# A nanobody at the surface of a Vibrio diguanylate cyclase

The starting design is a nanobody (VHH) that lays all three CDR loops and part of its framework against a diguanylate cyclase from the Vibrio harveyi group.

Starting nanobody: QVQLQESGGGLVQAGGSLRLSCAASGSNIRFFAMGWYRQAPGKQRELVAVIIVDFPMYADSVKGRFTISRDNAKNTVYLQMDSLRPEDTAVYYCNAVAPREGGRNYWGQGTQVTVSS

Target, possibly one domain of the enzyme: MALILLDVDFFKPFNDNYGHIEGDRCLQALANQLKVTFSRSGEYVGRYGGEEFVILLGGTDANGAEKEAERIHKAILCLEYKHEYSSIESFVTVSQGVFVFQATGKENIADLYATADRALYTSKSRGRNTYTVVNAS

Predicted starting complex, target first:
């Protein structure tokens, strides 16, 4: 199973320059793209913060989770959603923290989120527009 | 700060049903991972069920018998417990995990569930 935390890169400058109505349109476009990308049984996409998304993938190992993170990366870039105020790209990009674990019924949910959040922070510190995979096994 | 208040516990015969409620205040739980844990005397607390986004996950021991759900309008999460067994006897705790700040935990005070033979 994989838990993916996803954050939109430079979204504050996006809103500051394009306005919050356009920011909401951007977030909706991202949400729709993620839902189309992950439409199968055992795949779940949700927006859990203003510019933050959570993705839960059942039946995924570390190799599969890395492939799915790359699919997310390509799917978001494929939108070509203009972001002239990003420091790293001409289009909206995302950073991802990916945690791969076995669902045993003994998990501490706070530890799952904390691990994925640290992986997300690592992606941001590596220059954004990337992913970091942590595997419990 | 999130404050969680459980209710709905009690004494029930084996094969019976109970519905636990966890009312949250102080924040909107819509964005939290919401869960139920239980602790029997002399045992470690264990995960029973969690709902992440719209996806419920269950411990193997309760699959097919327990159902977690939430009502975002009431800021409340539920645990419907059917086909109860004596081994389900425990204090049940509501848990909320914030998506940021390193997965900050919030816990309710617990509600006792006792299943008699």
């Amino acid at each position: 199973m994989a838990l993916i935390l996803l954050d939109v890169d430079f979204f504050k400058p996006f809103n500051d320059n394009y306005g919050h109505i356009e920011g909401d349109r951007c977030l909706q476009a991202l949400a729709n793209q993620l839902k189309v990308t992950f439409s199968r049984s055992g795949e779940y996409v949700g927006r859990y913060g203003g510019e933050e998304f959570v993705i839960l993938l059942g039946g995924t190992d570390a190799n599969g989770a890395e492939k799915e993170a790359e699919r997310i990366h390509k799917a978001i870039l494929c939108l070509e959603y203009k972001h002239e105020y990003s420091s790293i790209e001409s289009f909206v990009t995302v950073s991802q923290g990916v945690f791969v674990f076995q669902a045993t019924g003994k998990e501490n949910i706070a530890d799952l989120y904390a691990t994925a959040d640290r992986a997300l922070y690592t992606s941001k510190s590596r220059g954004r527009n990337t992913y970091t995979v942590v595997n419990a096994s | 700060q999130v404050q969680l208040q459980e209710s709905g516990g009690g004494l029930v015969q084996a094969g019976g049903s109970l519905r636990l409620s966890c009312a949250a205040s102080g924040s909107n739980i819509r964005f939290f991972a919401m869960g139920w844990y239980r602790q029997a005397p002399g045992k470690q607390r264990e995960l029973v069920a969690v709902i992440i986004v719209d996806f419920p996950m269950y411990a193997d021991s309760v699959k097919g018998r327990f159902t977690i759900s939430r009502d975002n309008a009431k800021n409340t999460v539920y645990l419907q417990m059917d086909s109860l067994r004596p081994e389900d006897t425990a204090v049940y705790y509501c848990n909320a995990v914030a998506p940021r700040e390193g997965g900050r935990n919030y816990w309710g005070q617990g509600t006792q569930v006792t299943v008699s033979s």

Numbering is sequential along each chain, with no antibody scheme applied. CDR2 covers target strands bearing Met1, Tyr44, Val54 and Leu56. CDR1 and CDR3 meet target Tyr48, in a loop, and Tyr113, in a helix, while the framework lies against target Gly105 and Ile109. All structures and effects on binding here are computed, and none has been tested in the laboratory.

## CDR2 and neighboring loops

What happens with Phe55Gly in CDR2?

The mutation is expected to enhance affinity, and this design becomes the current lead. Phe55 rests against target Met1, Tyr44 and Leu56, whereas glycine only grazes the latter two. Binder Phe31 and Ile52 also lose their packing against target Arg47 and Tyr113, respectively. Lost contacts do not explain a gain, but glycine's backbone freedom may let the loop settle with less strain.

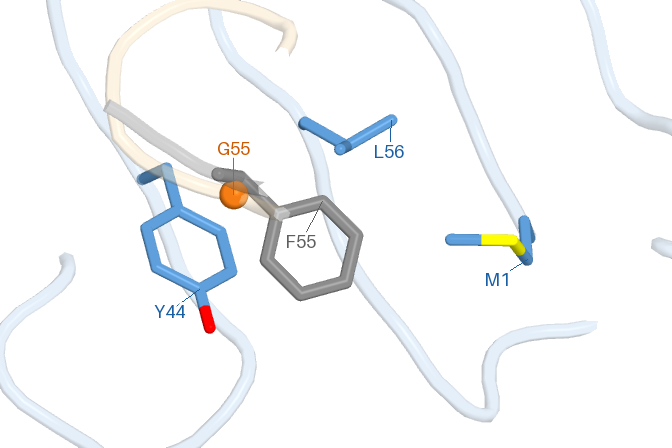
Phe55Gly is shown with the old side chain gray, the new residue orange, and target Met1, Tyr44 and Leu56 blue. These views use one predicted model apiece and draw its polar contacts as dashes; the discussion ignores those that don't recur across predictions.

How does Asp54Glu + Arg100Ile fare?

This pair is expected to reduce affinity greatly. In the current lead, Asp54 in CDR2 brushes target Tyr44, and Arg100 in CDR3 forms a salt bridge with target Glu52. The new design cannot be placed reliably on the target. Isoleucine cannot keep that charge pairing, but either mutation could be responsible.

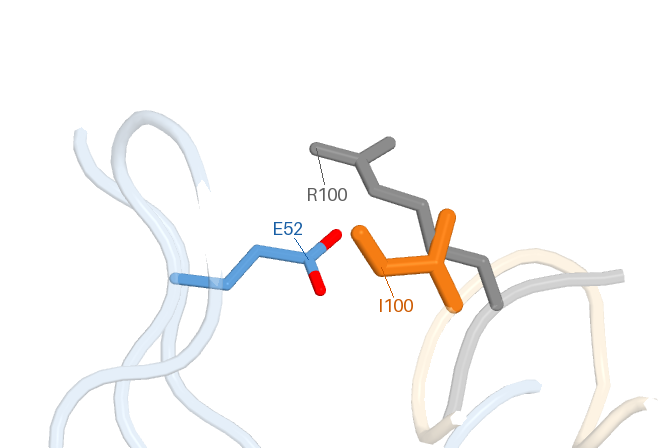
Arg100Ile is shown with target Glu52.

What does Asp54Leu do alone?

A large reduction in affinity is expected here, with no dependable binding arrangement. Asp54's faint contact with target Tyr44 seems too small to account for it. Aspartate often stabilizes turns, so its role may be to shape CDR2.

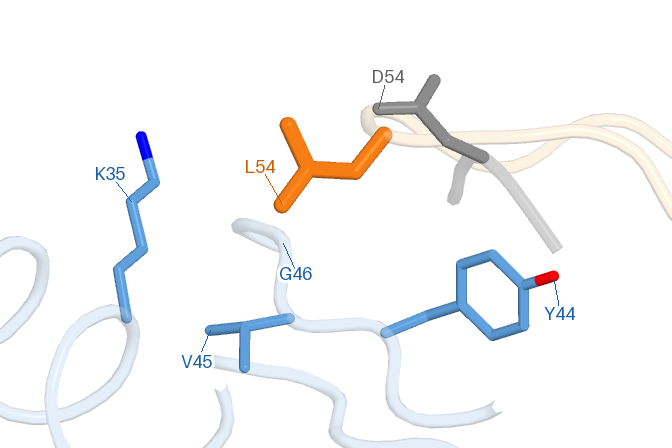
Asp54Leu appears with target Lys35, Tyr44, Val45 and Gly46.

And Ala33Asn in CDR1?

It is expected to reduce affinity sharply. Alanine's methyl group sits against target Tyr113, and with asparagine the nanobody's placement becomes uncertain. A larger, polar side chain may fit poorly beside that aromatic ring.

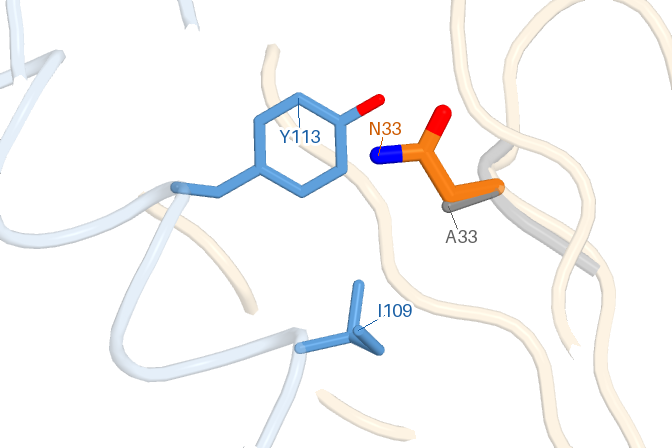
Ala33Asn is overlaid on the earlier design's pose, beside target Ile109 and Tyr113.

## CDR2 and CDR3 across the target's strands

What comes of Gly55Phe + Arg100Gly?

The combination is expected to reduce affinity. Phe55 regains its contacts with target Met1, Tyr44 and Leu56, while Gly100 gives up the salt bridge to target Glu52. Binder Phe31 gains packing against target Gly46 and Arg47, but binder Val53 loses its hold on target Gly46 and Val54. The result agrees with the earlier preference for Gly55, though Arg100Gly may contribute.

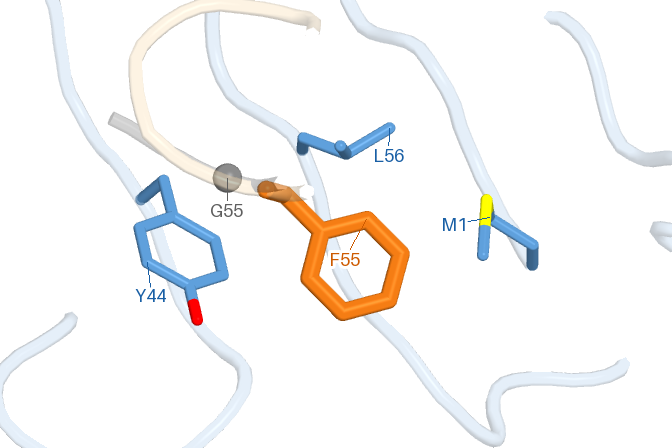
Gly55Phe is drawn with target Met1, Tyr44 and Leu56.

How does Arg100Gly + Asn105Gln, both in CDR3, compare?

Predicted affinity is essentially unchanged, so the current lead stays. The salt bridge to target Glu52 disappears, but Gln105 settles against target Ala110, which asparagine only skims. Binder Phe31 and Ile52 recover their starting contacts, and binder Leu47 loses its packing against target Gly105. Either the salt bridge matters little or the gains offset it.

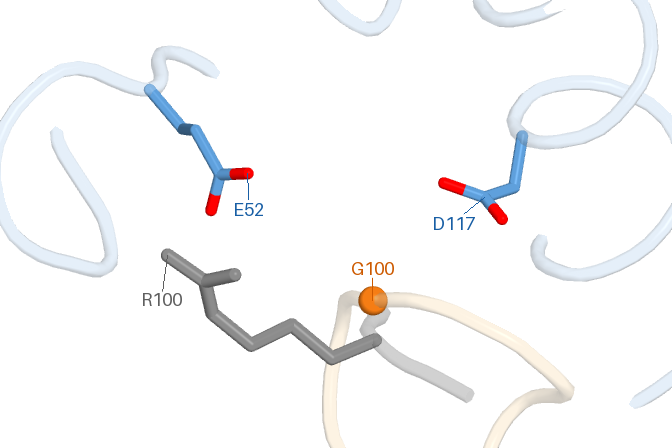
Arg100Gly appears with target Glu52 and Asp117.

What is the effect of Met57Val + Pro99Tyr?

Affinity is expected to be much reduced. In the current lead, Met57 in CDR2 lies against target Met1 and Phe101, and Pro99 in CDR3 against target Tyr48 and Tyr113. The variant yields no trustworthy complex. Valine may lack methionine's reach, or tyrosine may fit badly; the pair leaves this open.

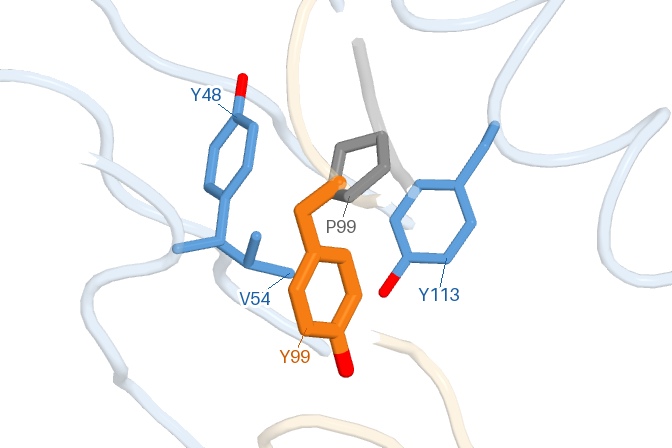
Pro99Tyr is laid onto the earlier design's pose, with target Tyr48, Val54 and Tyr113.

What about Gly55Ser + Tyr58Arg in CDR2?

These mutations are expected to reduce affinity severely. Gly55 only grazes target Tyr44 and Leu56, and Tyr58 has no persistent target contact, yet the variant has no reliable placement. The contacts do not explain this; altered loop shape or the added positive charge might.

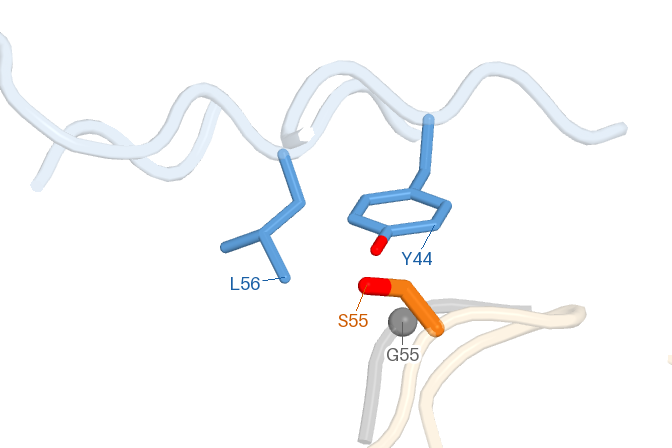
Gly55Ser is superimposed on the earlier design's pose, near target Tyr44 and Leu56.

Where does Val53Ser + Asp54Ile + Met57Val leave the design?

It is left with far lower expected affinity and no well-defined position on the target. In the current lead, Val53 nestles against target Tyr44, Gly46 and Val54, and Met57 against target Met1 and Phe101. Serine and valine offer less nonpolar surface to these strands, and replacing Asp54 is already damaging alone in the predictions. All three changes could contribute.

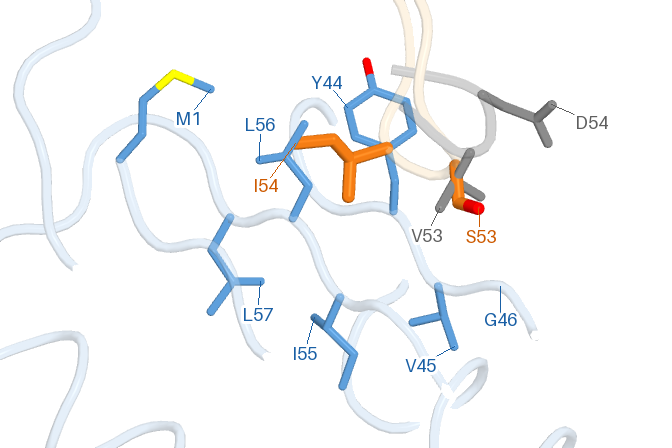
Val53Ser + Asp54Ile is overlaid on the earlier design's pose, with target residues including Met1, Tyr44, Gly46 and Leu56.

## CDR1 and CDR3 at the target's loop and helix

What does Phe31His do in CDR1?

Affinity is expected to stay about level, and the mutation is not carried forward. Histidine keeps phenylalanine's contact with target Tyr48 and adds a hydrogen bond to its backbone. The cost of taking a polar ring out of water may cancel that bond's benefit.

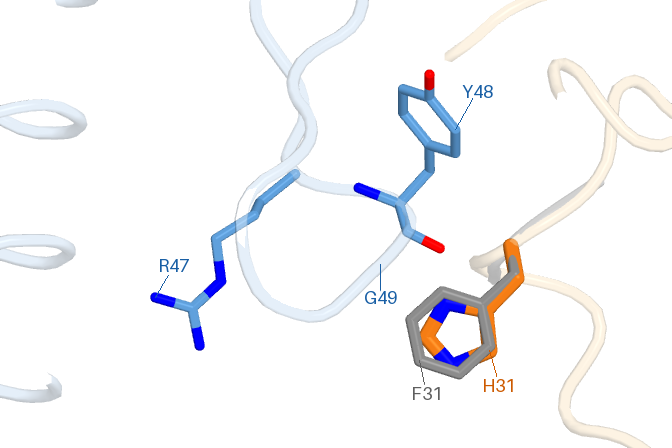
Phe31His is shown with target Arg47, Tyr48 and Gly49.

How does Ala33Tyr + Asp54Val turn out?

The design is expected to have greatly reduced affinity, and its orientation on the target is unresolved. Tyrosine may crowd the spot where Ala33 meets target Tyr113, while valine removes the aspartate near target Tyr44. Both positions respond badly to the single mutations above, so either could be the cause.

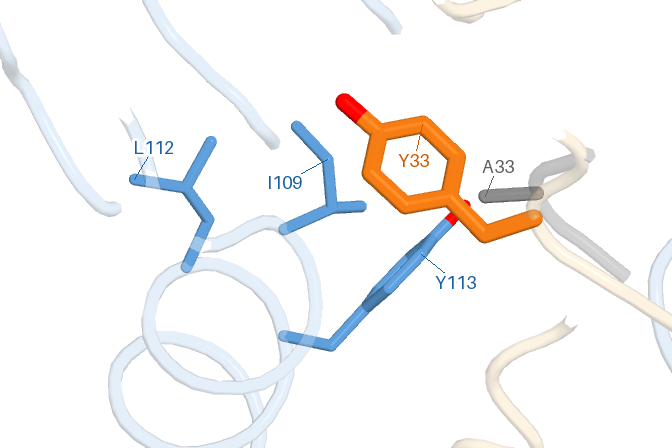
Ala33Tyr is placed on the earlier design's pose, beside target Ile109, Leu112 and Tyr113.

What follows from Arg30His + Pro99Phe + Asn105Glu?

Together they are expected to enhance affinity, and all three join Gly55 in the current lead. Phe99 keeps proline's contacts with target Tyr48 and Tyr113, reaches target Val54, and hydrogen-bonds through its own backbone to Tyr113. Glu105 rests against target Ala110, and His30 brushes target Arg47, where Arg30 has no steady partner.

In the framework, Tyr37 and Leu47 gain hydrogen bonds to the backbones of target Ile109 and Gly105, respectively. Binder Ala33 loses its packing against target Tyr113, and Arg100 loses its salt bridge. Better filling of the aromatic patch is a plausible reason for the gain, but no mutation is isolated.

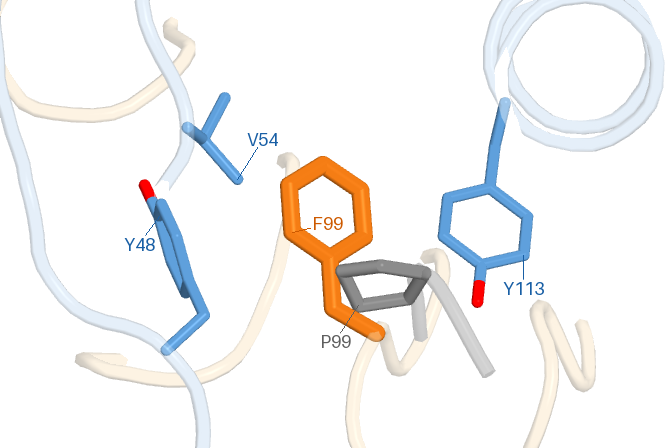
Pro99Phe appears with target Tyr48, Val54 and Tyr113.

What happens with Gly102Leu + Gly103Pro in CDR3?

Reduced affinity is expected. Both glycines skim target Tyr113, and Gly103 also target Ala110, but neither replacement keeps a steady contact. Binder Ala33 returns to target Tyr113, and Arg100 trades packing against target Tyr48 for salt bridges with target Asp7 and Glu52. Those gains do not rescue the design, perhaps because the loop needs glycine's flexibility.

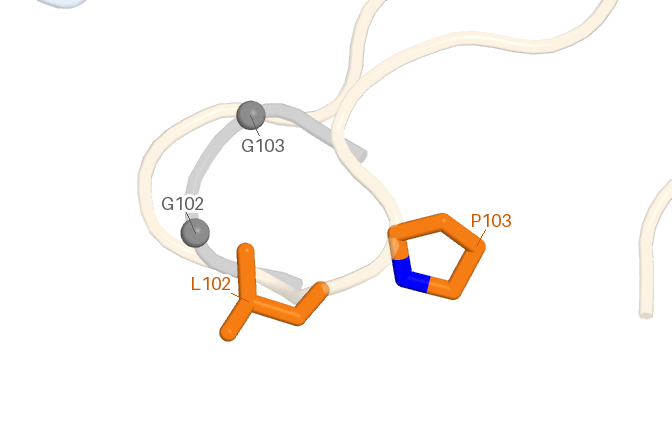
Gly102Leu + Gly103Pro is shown with the old binder laid onto the new pose and no target residue near enough to draw.

How does His30Met + Val97Trp fare?

This pair is expected to reduce affinity greatly. Met30 loses the light contact with target Arg47. Trp97 in CDR3 meets target Ile109, Ala110 and Tyr113, just as valine does, but binder Tyr37 and Leu47 lose their packing against Ile109, and binder Glu105 against Ala110. The bulky indole may prop the helix away from these neighbors, although Met30 could share the blame.

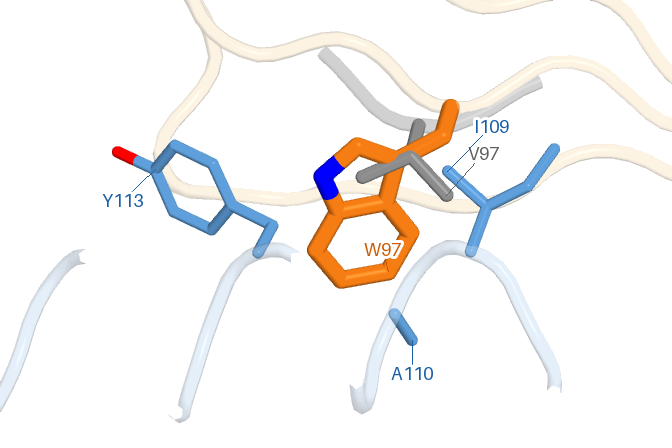
Val97Trp is drawn with target Ile109, Ala110 and Tyr113.

## The CDR2 face and its flanks

What is the result of Gly55Trp + Met57Lys + Gly103Met?

A steep reduction in affinity is expected, and no convincing complex emerges. Met57 in the current lead lies against target Met1, Leu56 and Phe101, a nonpolar patch that probably suits lysine's charge poorly. The other mutations put bulk where glycines lightly touch the target's strands and helix, so the cause cannot be singled out.

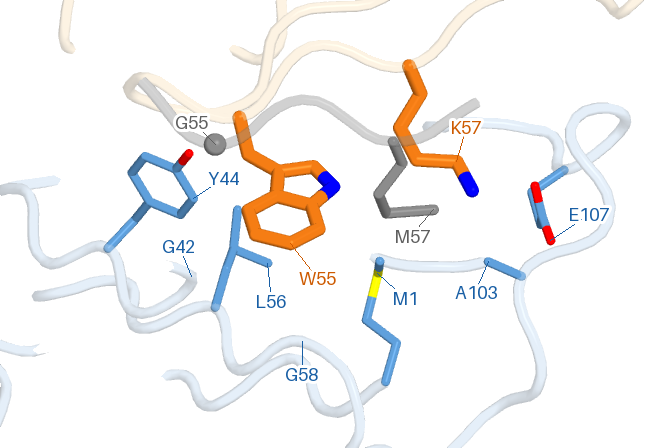
Gly55Trp + Met57Lys appears with target residues including Met1, Tyr44, Leu56 and Glu107.

What about His30Arg + Gly55Phe?

Restoring these starting residues is expected to reduce affinity sharply. His30 only brushes target Arg47, and Gly55 target Tyr44 and Leu56, yet their replacement leaves the binding mode uncertain. The starting design accommodates both restored residues, so their cost may depend on the rest of the interface.

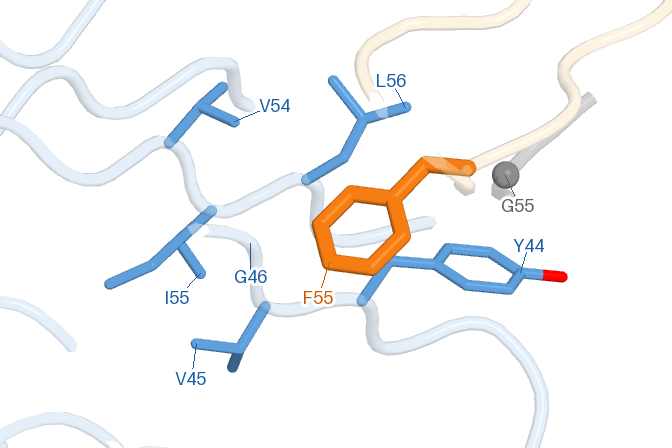
Gly55Phe is shown with target residues including Tyr44, Gly46, Val54 and Leu56.

How does Tyr58Val + Phe99Met compare?

The pair is expected to enhance affinity, and this design becomes the current lead. Val58, like tyrosine, only grazes target Ala103. Met99 keeps the contacts with target Tyr48 and Tyr113, including the backbone hydrogen bond, but gives up target Val54, which binder Ile52 now meets.

Binder Asp60 gains a backbone-to-backbone hydrogen bond with target Ala103, and binder Asn95 settles against target Ile109, while binder Val53 loses packing against target Tyr44 and Val45. Flexible methionine, smaller valine or both may allow a better overall fit.

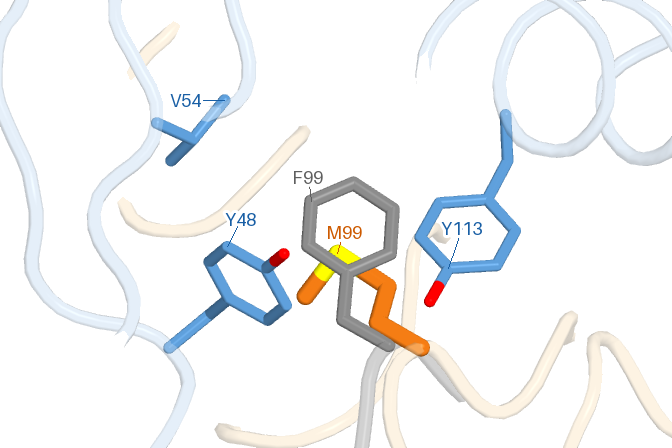
Phe99Met is drawn with target Tyr48, Val54 and Tyr113.

What does Val53His + Gly55Trp do in CDR2?

Expected affinity is greatly reduced, and the nanobody cannot be positioned with confidence. Val53 in the current lead fits against target Gly46, Tyr48 and Val54, with Gly55 just reaching target Tyr44 and Leu56. A polar ring and a large indole may overcrowd this face, though their effects are not separated.

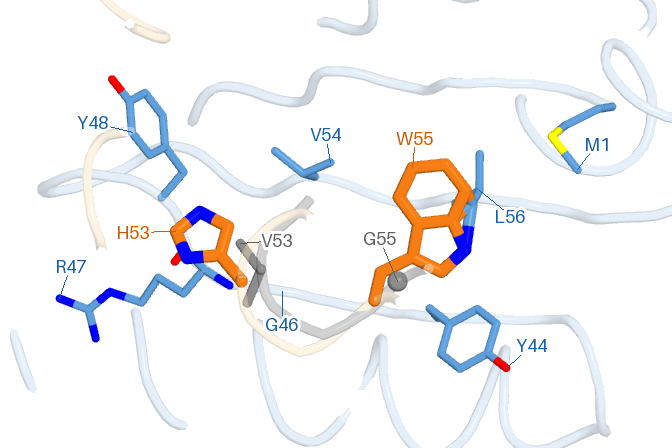
Val53His + Gly55Trp appears with target residues including Tyr44, Gly46, Tyr48, Val54 and Leu56.

## The whole interface

The best design carries Arg30His + Phe55Gly + Tyr58Val + Pro99Met + Asn105Glu. Together these are expected to enhance affinity greatly over the start, and the interface is predicted with confidence.

Final nanobody: QVQLQESGGGLVQAGGSLRLSCAASGSNIHFFAMGWYRQAPGKQRELVAVIIVDGPMVADSVKGRFTISRDNAKNTVYLQMDSLRPEDTAVYYCNAVAMREGGREYWGQGTQVTVSS

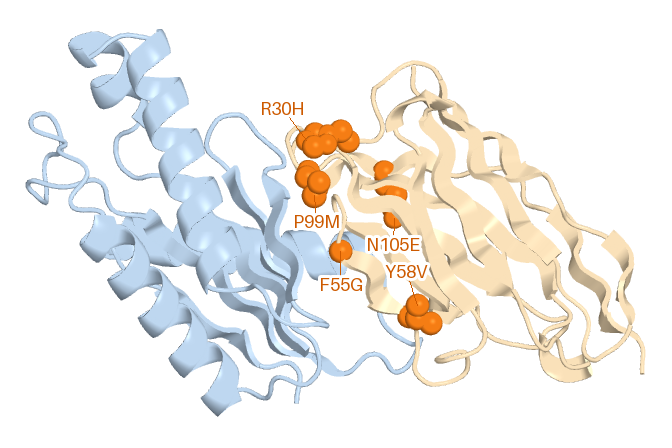
The final complex shows the target in pale blue, the binder in pale orange, and side chains that differ from the start as orange spheres.

What does this target want from a binder?

The predictions favor moderately sized nonpolar side chains. Binder Ile52, Val53, Pro56 and Met57 cover the target's strands, while binder Tyr37, Leu47, Val50 and Val97 gather around target Ile109. Binder position 99 meets target Tyr48 and Tyr113, with methionine or phenylalanine in the stronger predicted designs. Hydrogen bonds from binder His30, Tyr37, Leu47 and Asp60 to the target's backbone complete the fit, along with binder Glu105 against target Ala110. Binder Arg100 pairs with target Glu52 in the final model, but salt bridges alone do not track predicted affinity.

The predictions also favor keeping binder Asp54 and Gly55 despite their scant contact, a small Ala33, and probably the glycines at 102 and 103. Designs with several mutations suggest avoiding bulky rings at binder positions 55 and 97, polar residues at 53, and a shortened or charged side chain at 57.